# Substitutions in a nanobody against Bacteroidota thioredoxin

The target was thioredoxin from Bacteroidota: MKKILFLLLTVFTVSTACSHTPKSSVEVAQAEGSKVIHLTEAEFLQKVYDYKKNPDEWVFAGDKPAIVDFYATWCGPCRQVAPILEELAKEYDGKIVIYKIDTDKEQGLAAAFGIRSIPTILFIPQQGKPQVAQGALPKEELKKAIDEFLLGGK

The starting nanobody, numbered sequentially rather than by an antibody scheme, was: QVQLVESGGGLVQAGGSLRLSCTASGRTSGLATMAWFRQAPGKERDRVSAINLGSGRTWYHDSVKGRFTISRDNAKNTVYLQMNSLKPEDTAVYYCAASRTIMPEKESDYQYWGQGTQVTVSS

In silico complex, binder last:
Amino acid sequence: MKKILFLLLTVFTVSTACSHTPKSSVEVAQAEGSKVIHLTEAEFLQKVYDYKKNPDEWVFAGDKPAIVDFYATWCGPCRQVAPILEELAKEYDGKIVIYKIDTDKEQGLAAAFGIRSIPTILFIPQQGKPQVAQGALPKEELKKAIDEFLLGGK
Amino acid sequence: QVQLVESGGGLVQAGGSLRLSCTASGRTSGLATMAWFRQAPGKERDRVSAINLGSGRTWYHDSVKGRFTISRDNAKNTVYLQMNSLKPEDTAVYYCAASRTIMPEKESDYQYWGQGTQVTVSS
Repeated sequence: MKKILFLLLTVFTVSTACSHTPKSSVEVAQAEGSKVIHLTEAEFLQKVYDYKKNPDEWVFAGDKPAIVDFYATWCGPCRQVAPILEELAKEYDGKIVIYKIDTDKEQGLAAAFGIRSIPTILFIPQQGKPQVAQGALPKEELKKAIDEFLLGGK
Repeated sequence: QVQLVESGGGLVQAGGSLRLSCTASGRTSGLATMAWFRQAPGKERDRVSAINLGSGRTWYHDSVKGRFTISRDNAKNTVYLQMNSLKPEDTAVYYCAASRTIMPEKESDYQYWGQGTQVTVSS
């Protein structure tokens, strides 16, 4: 756990979901079966952390552990990690939520978090402070972080 | 794995200045914050100053505010602590620390530590 060290890669995808769940689309903004949710700054403040209201204290707004992928469309390494995050979002559906944020569109949010390279991946436990990873991690390393830091720290 | 190496400590008269440096090496991508801690004889190790490596936002303990300045050179993976108007109570071993945690505060939020550099301020 102390060696969650990271190299960065992500890419953007899209999709849509399930037959009779009435409003799951809010938490899963999908096209083509994607479970990774794209966020604007306004949605990040609401669903993750309102850093304007709580600038000096981490206050998580979510009800499940989360991953946030800071990316840009021109970023090759970002595109390599994106399918891995899509797989994990499906595999851990109901246990964690995976978000992505386009740093070119959400420049204020990226600046507020001091994003200086992409992809940057934020691991947000239900309790406690998030940890940052940079770089394209293989799926096994991402699963280890999910299992041990997000889900297993009990 | 990250290694931190401090330099710039030494003996100085009260009212003098010193500049500490800390260079990070190894897997430094993903470090979010670097900080200086100090431990005076018989006291616990306390955070003196911190800097967010991305945004440049800084934090200072009240006892050093206005006298110490933390800065960074990301190209060199180095942070500095400029210590002005030094007092005998600033005498301590100064440690560089680095963290991958968002908004780190307490010692346990920092995963990587230097060996420390002695600062001694004589009256």

All structures and binding outcomes here came from computation, and none was measured.

## Trial 1: G30→Y and M103→Y

In the starting nanobody, G30 in CDR1 hydrogen-bonded through its backbone to target Q134. M103 in CDR3 lay against target Y49, E57 and W58, with its backbone bonded to K129. Predicted affinity following these substitutions, with the parent sequence as reference, decreased sharply.

The variant could not be placed reliably on the target. Either tyrosine may have been too bulky for its site.

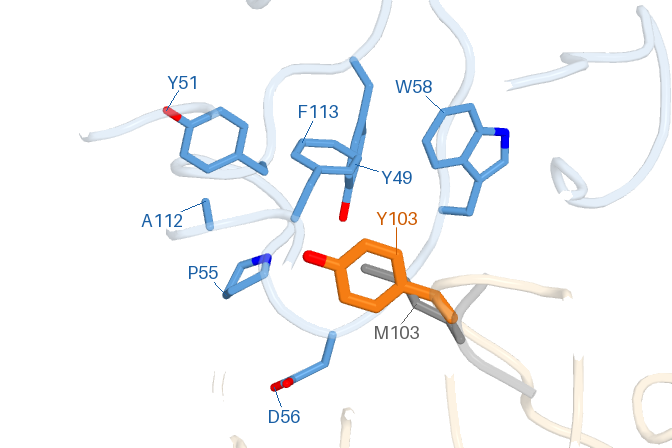
Binder M103→Y near target Y49, W58 and F113, with the old side chain gray, the new one orange and target residues blue. Here and below, any dashes link polar atoms that lie close in one sampled model; some don't hold up in repeat predictions, and the text doesn't count them.

## Trial 2: M103→D and D109→A

Binder M103 rested on the target's Y49 and W58, while D109, also in CDR3, formed a salt bridge with target K129. The variant's computed affinity, set against the parent sequence, came out far behind.

No dependable structure emerged. Burying a carboxylate against aromatic rings is usually costly, and alanine cannot form a salt bridge, so both changes were suspects.

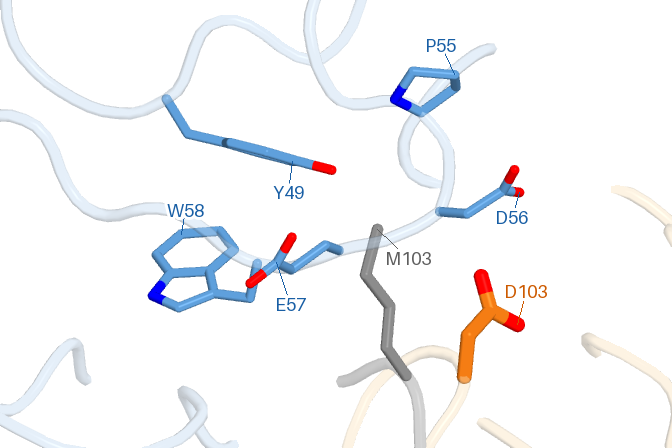
Binder M103→D, overlaid on the parent's pose, near target Y49, E57 and W58.

## Trial 3: R100→Y and Q111→Y

In CDR3, R100 shared a backbone-to-backbone hydrogen bond with target V132, and Q111 only grazed target Q131. The binder with both tyrosines was expected to bind far less avidly than the parent sequence.

Its position was uncertain. Tyrosine could in principle make the same backbone bond, so the original contacts did not explain the loss.

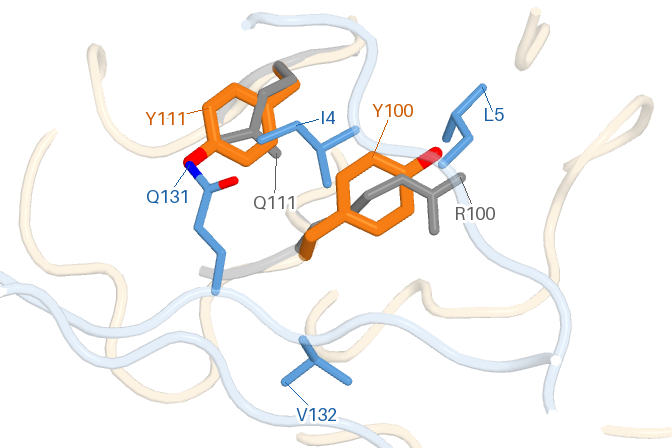
Binder R100→Y and Q111→Y, overlaid on the parent's pose, near target Q131 and V132.

## Trial 4: S29→Y and G30→E

S29 in CDR1 brushed target Q134, the residue bonded to the backbone of binder G30. Modelled affinity after the substitutions stood below that of the parent sequence.

The new contacts could not be trusted. Glycine allows backbone angles that other residues disfavor, so replacing it may have distorted CDR1.

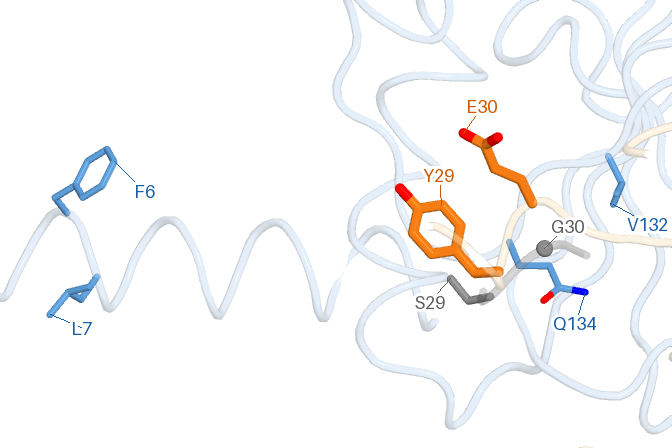
Binder S29→Y and G30→E near target V132 and Q134.

## Trial 5: R57→H and I102→V

R57 in CDR2 formed a salt bridge with target D56. I102 in CDR3 nestled among target L122, P130 and V132, bonding backbone to backbone with P130. Relative to the parent sequence, predicted affinity decreased.

No clear binding mode was found. Histidine, shorter than arginine and mostly neutral, would probably give up the salt bridge, though its effect was not separated from the valine's.

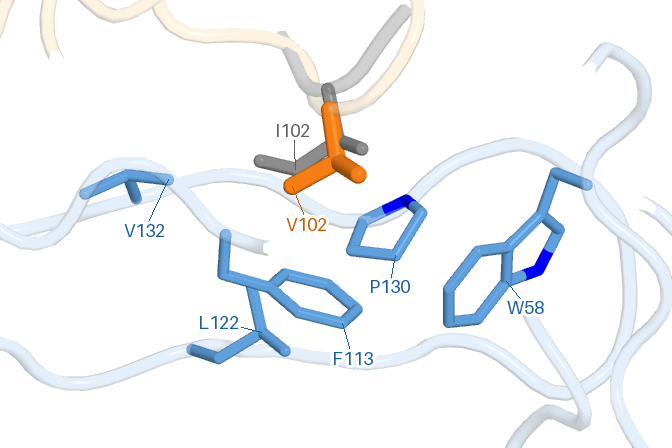
Binder I102→V among target W58, F113, L122, P130 and V132.

## Trial 6: E105→D and Q111→D

Both CDR3 residues made only glancing contact, E105 with target D56 and K129, and Q111 with target Q131. The variant's computed affinity came out behind that of the parent sequence.

Its placement was unreliable. Extra negative charge near the target's acidic D56 and E57 was one possible cause, but no contact established it.

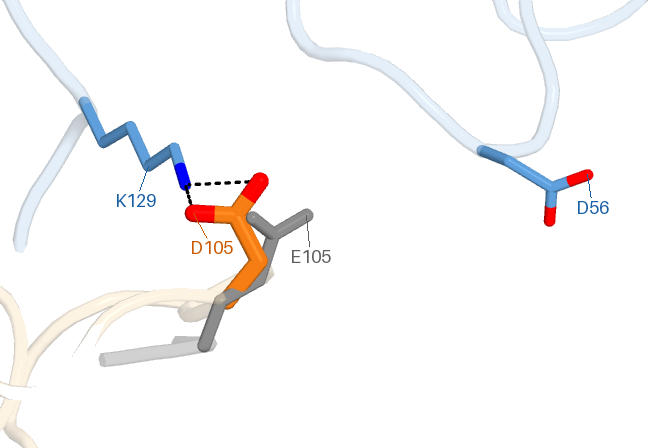
Binder E105→D near target D56 and K129.

## Trial 7: S55→N and I102→V

S55 in CDR2 scarcely reached target A111 and G114, while binder I102 sat against target L122, P130 and V132. The variant was predicted to bind more avidly than the parent sequence, and both substitutions were carried forward.

N55 hydrogen-bonded to the backbone of target A111 and rested on G114. V102 kept the backbone bond to target P130 and lay against W58 and P130. Asparagine's longer reach plausibly helped, especially as the same valine had been part of a losing pair in trial 5, but neither change was tested alone.

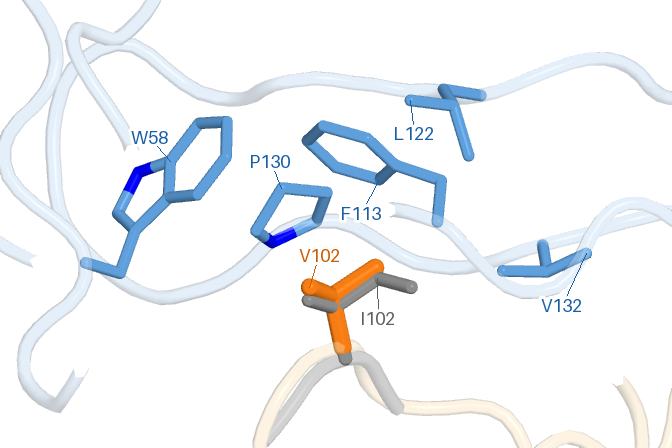
Binder I102→V with target W58, F113, L122, P130 and V132.

## Trial 8: A32→Y and E105→T

A32 in CDR1 made marginal contact with target V132, as binder E105 did with target D56 and K129. Predicted affinity after the substitutions stood above that of the parent sequence, so this variant became the new parent.

Y32 lay against target F113 and V132 and hydrogen-bonded to the F113 backbone, while T105 hydrogen-bonded to target K129. Tyrosine probably suited the site because its ring covers nonpolar surface while its hydroxyl satisfies a backbone group. Either substitution could have contributed.

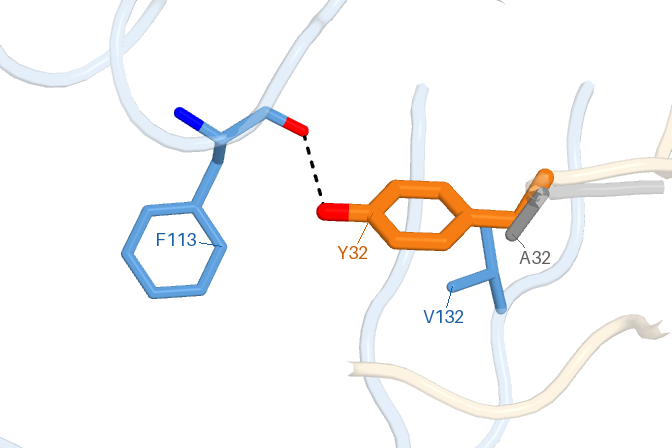
Binder A32→Y beside target F113 and V132.

## Trial 9: L53→Y and R100→A

L53 in CDR2 leaned on target R116, and binder R100 bonded to the backbone of target V132. Computed affinity, with the updated parent sequence as reference, decreased greatly.

Y53 and A100 kept those same interactions, so the contacts did not account for the drop. Arginine may have mattered through its charge or by supporting the shape of CDR3.

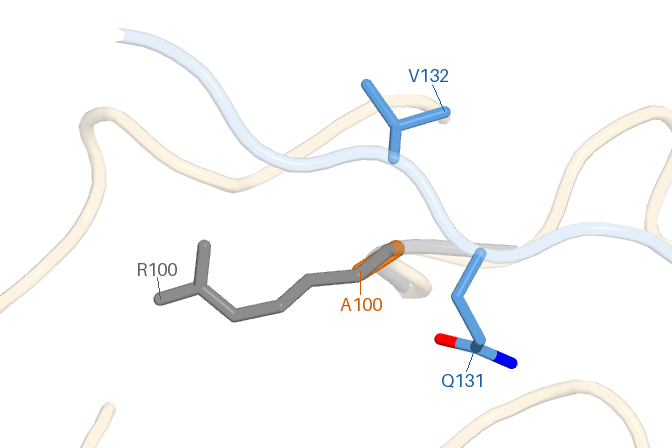
Binder R100→A beside target Q131 and V132.

## Trial 10: G54→N and T101→Q

G54 in CDR2 skimmed target G114 and R116. T101 in CDR3 rested against target K129 and, in this parent, hydrogen-bonded to Q131. The variant's predicted affinity, set against the parent sequence, came out far behind.

There was no trustworthy model of the complex. Both replacements were larger and might have crowded loops lying close to the target.

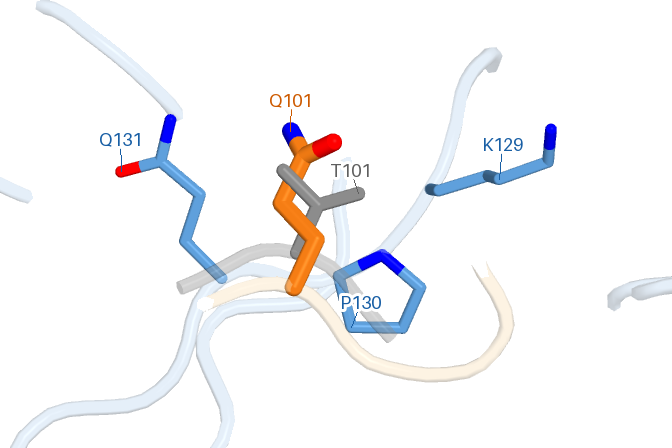
Binder T101→Q beside target K129, P130 and Q131.

## Trial 11: S29→F and V102→I

Binder S29 lightly touched target Q134, and V102 sat against target W58 and P130. The variant was expected to bind much less avidly than the parent sequence.

F29 settled against target Q134 and I102 added contacts with target F113 and V132, but binder T101 lost its hydrogen bond to Q131. The added bulk may have shifted CDR3, giving more contact but a poorer fit.

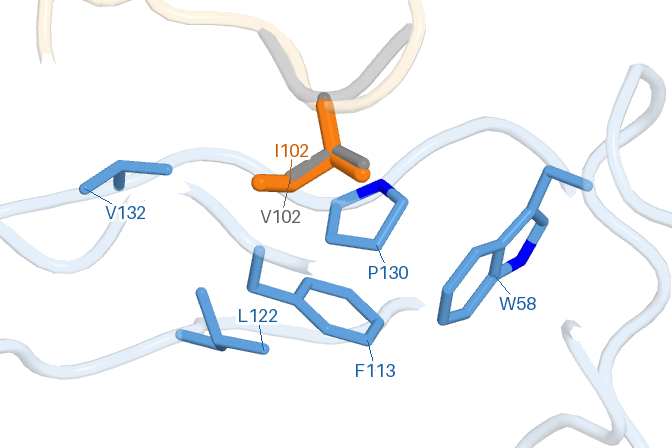
Binder V102→I among target W58, F113, P130 and V132.

## Trial 12: G30→S and Q111→L

In this parent, G30 only grazed target V132 and Q134, and Q111 grazed target Q131. Modelled affinity after the substitutions stood far below that of the parent sequence.

S30 kept the same faint contacts, and L111 made no consistent ones. Such small differences did not explain the loss, although it fitted a need for glycine's backbone freedom at position 30.

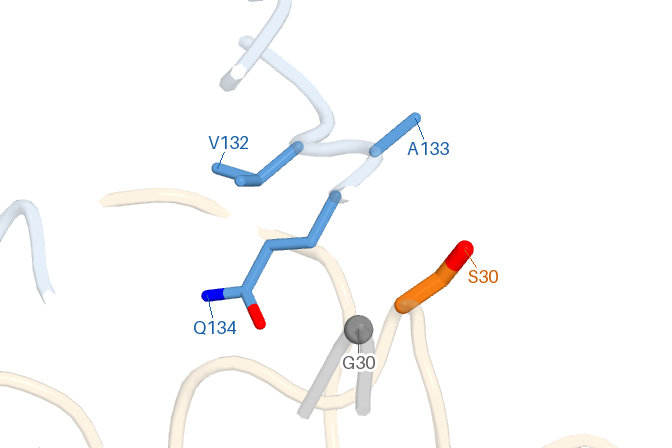
Binder G30→S near target V132, A133 and Q134.

## Trial 13: Y32→D and L53→F

Binder Y32 covered target F113 and V132 and bonded to the F113 backbone, while L53 lay along target R116. Predicted affinity decreased relative to the parent sequence.

D32 retained only slight contact with target V132, and F53 with target R116. The hydrogen bonds from binder N55 to target A111 and from binder T101 to target Q131 also disappeared. A short, charged aspartate was probably a poor match for the nonpolar patch.

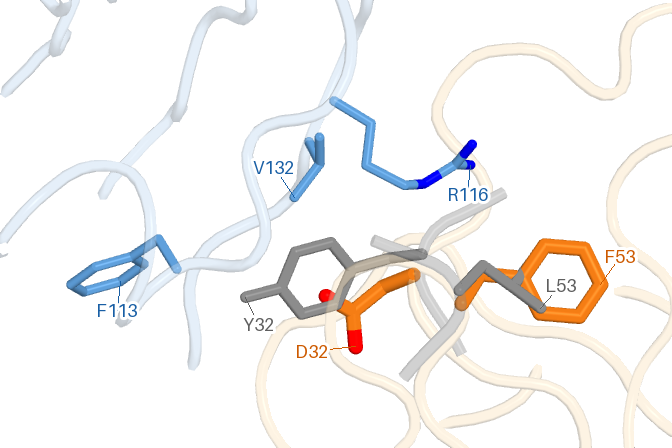
Binder Y32→D and L53→F with target F113, R116 and V132.

## Trial 14: G54→D and R100→K

Binder G54 lay just within reach of target G114 and R116, and R100 paired with the backbone of target V132. Against the parent sequence, the variant's computed affinity came out far behind.

D54 gained hydrogen bonds to target R116 and S117, and K100 kept the backbone pairing. However, binder Y32 no longer rested on target F113, and binder N55 and T101 lost their bonds to A111 and Q131. The new interactions may have pulled the nanobody away from its established ones.

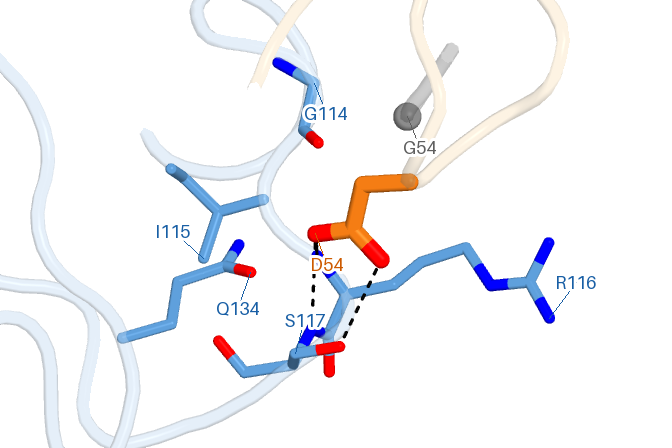
Binder G54→D near target G114, R116 and S117.

## Trial 15: G30→Y and T101→K

Binder G30 sat at the fringe of target V132 and Q134, while T101 contacted target K129 and bonded to Q131. The variant was predicted to bind far less avidly than the parent sequence.

Its binding geometry remained unresolved. Lysine could have been repelled by target K129, and tyrosine again removed a glycine that CDR1 may have needed.

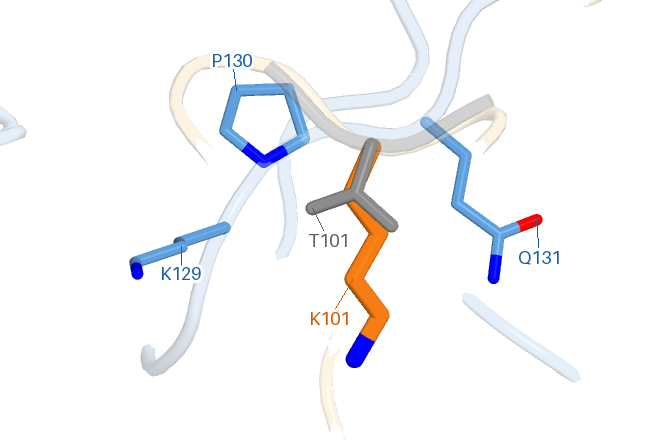
Binder T101→K beside target K129, P130 and Q131.

## Trial 16: M103→L and D109→E

Binder M103 lay against target Y49, D56, E57 and W58 and bonded through its backbone to K129, the salt-bridge partner of binder D109. Predicted affinity after the substitutions stood above that of the parent sequence, and both were kept.

L103 retained target E57, W58 and the backbone bond, E109 preserved the salt bridge, and binder V102 gained contact with target F113. Leucine's compact shape or glutamate's extra reach may have let CDR3 seat better without changing its chemistry.

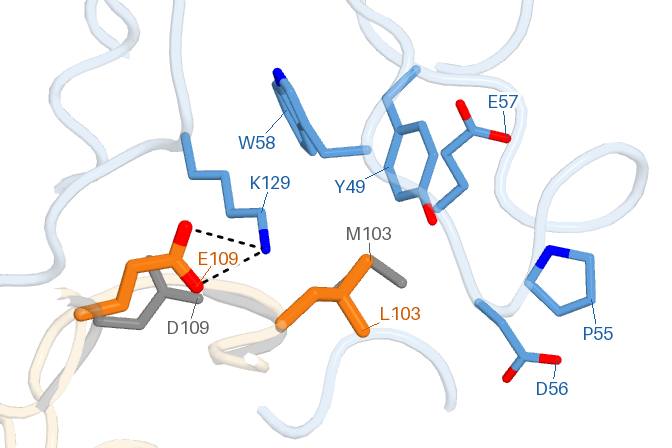
Binder M103→L and D109→E with target Y49, E57, W58 and K129.

## Trial 17: Y32→R and G54→E

Binder Y32 bonded to the backbone of target F113 and rested on V132, while G54 brushed target G114 and R116. With the new parent sequence as reference, computed affinity decreased steeply.

No convincing complex was obtained. Putting a charge on the nonpolar patch and a long side chain in place of glycine could each have disrupted the fit.

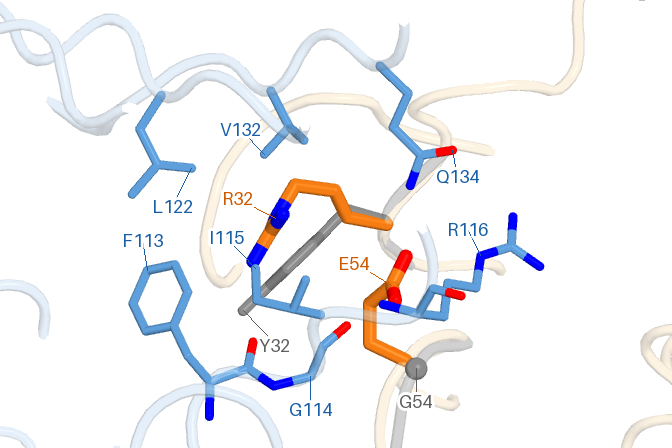
Binder Y32→R and G54→E, overlaid on the parent's pose, near target F113, G114, R116 and V132.

## Trial 18: V102→I and L103→W

Binder V102 fitted against target W58, F113 and P130, and L103 against target E57 and W58. The variant's predicted affinity came out far behind that of the parent sequence.

I102 now contacted target F113, L122, P130 and V132, and W103 contacted target Y49 and F113. Both kept their backbone bonds, but neither rested on W58, and binder L31 lost its backbone hydrogen bond to target R116. The larger pair probably displaced the nanobody enough to disturb CDR1.

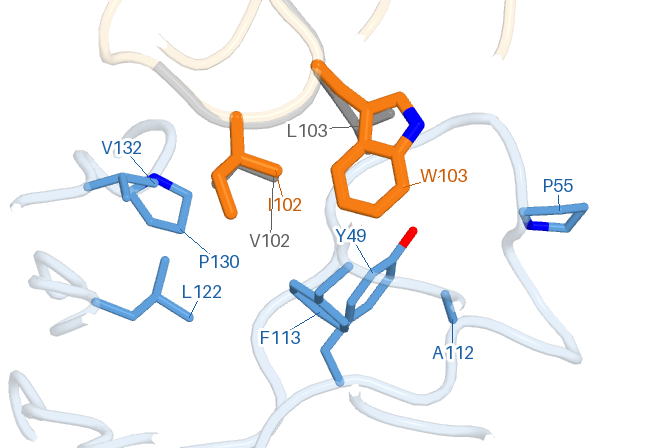
Binder V102→I and L103→W among target Y49, F113, L122, P130 and V132.

## The final design and what the predictions favored

The best design came from trial 16 and carried A32→Y, S55→N, I102→V, M103→L, E105→T and D109→E. Its predicted binding was far better than that of the starting nanobody, and its interface was modelled with confidence.

Its sequence was: QVQLVESGGGLVQAGGSLRLSCTASGRTSGLYTMAWFRQAPGKERDRVSAINLGNGRTWYHDSVKGRFTISRDNAKNTVYLQMNSLKPEDTAVYYCAASRTVLPTKESEYQYWGQGTQVTVSS

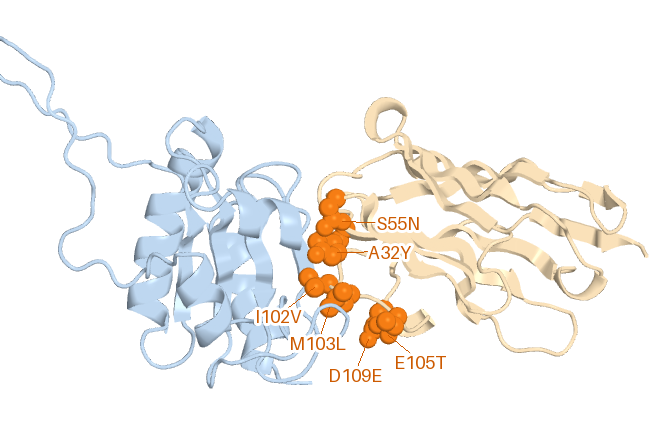
The final complex, with the target pale blue, the binder pale orange and side chains that differ from the start as orange spheres.

The predictions favored a CDR3 whose backbone at positions 100, 102 and 103 bonded to target V132, P130 and K129. Modest aliphatic side chains, V102 and L103, suited the surface around target W58. Polar residues surrounded target K129, with T105 supplying a hydrogen bond, E109 a salt bridge, and T101 resting against it while bonding to target Q131.

In the other loops, they favored tyrosine at 32 for target F113 and V132, leucine at 53 against target R116, and asparagine at 55 for the backbone of target A111 and A112. The backbones of binder G30 and L31 held target Q134 and R116.

They disfavored every variant that replaced binder G30, G54, R100, T101 or Q111, or that put an aromatic residue at 29, 53 or 103, or a charge at 32 or 103. Because substitutions always came in pairs, these were patterns rather than verdicts on single residues. Throughout, new contacts did not pay when existing hydrogen bonds were lost elsewhere.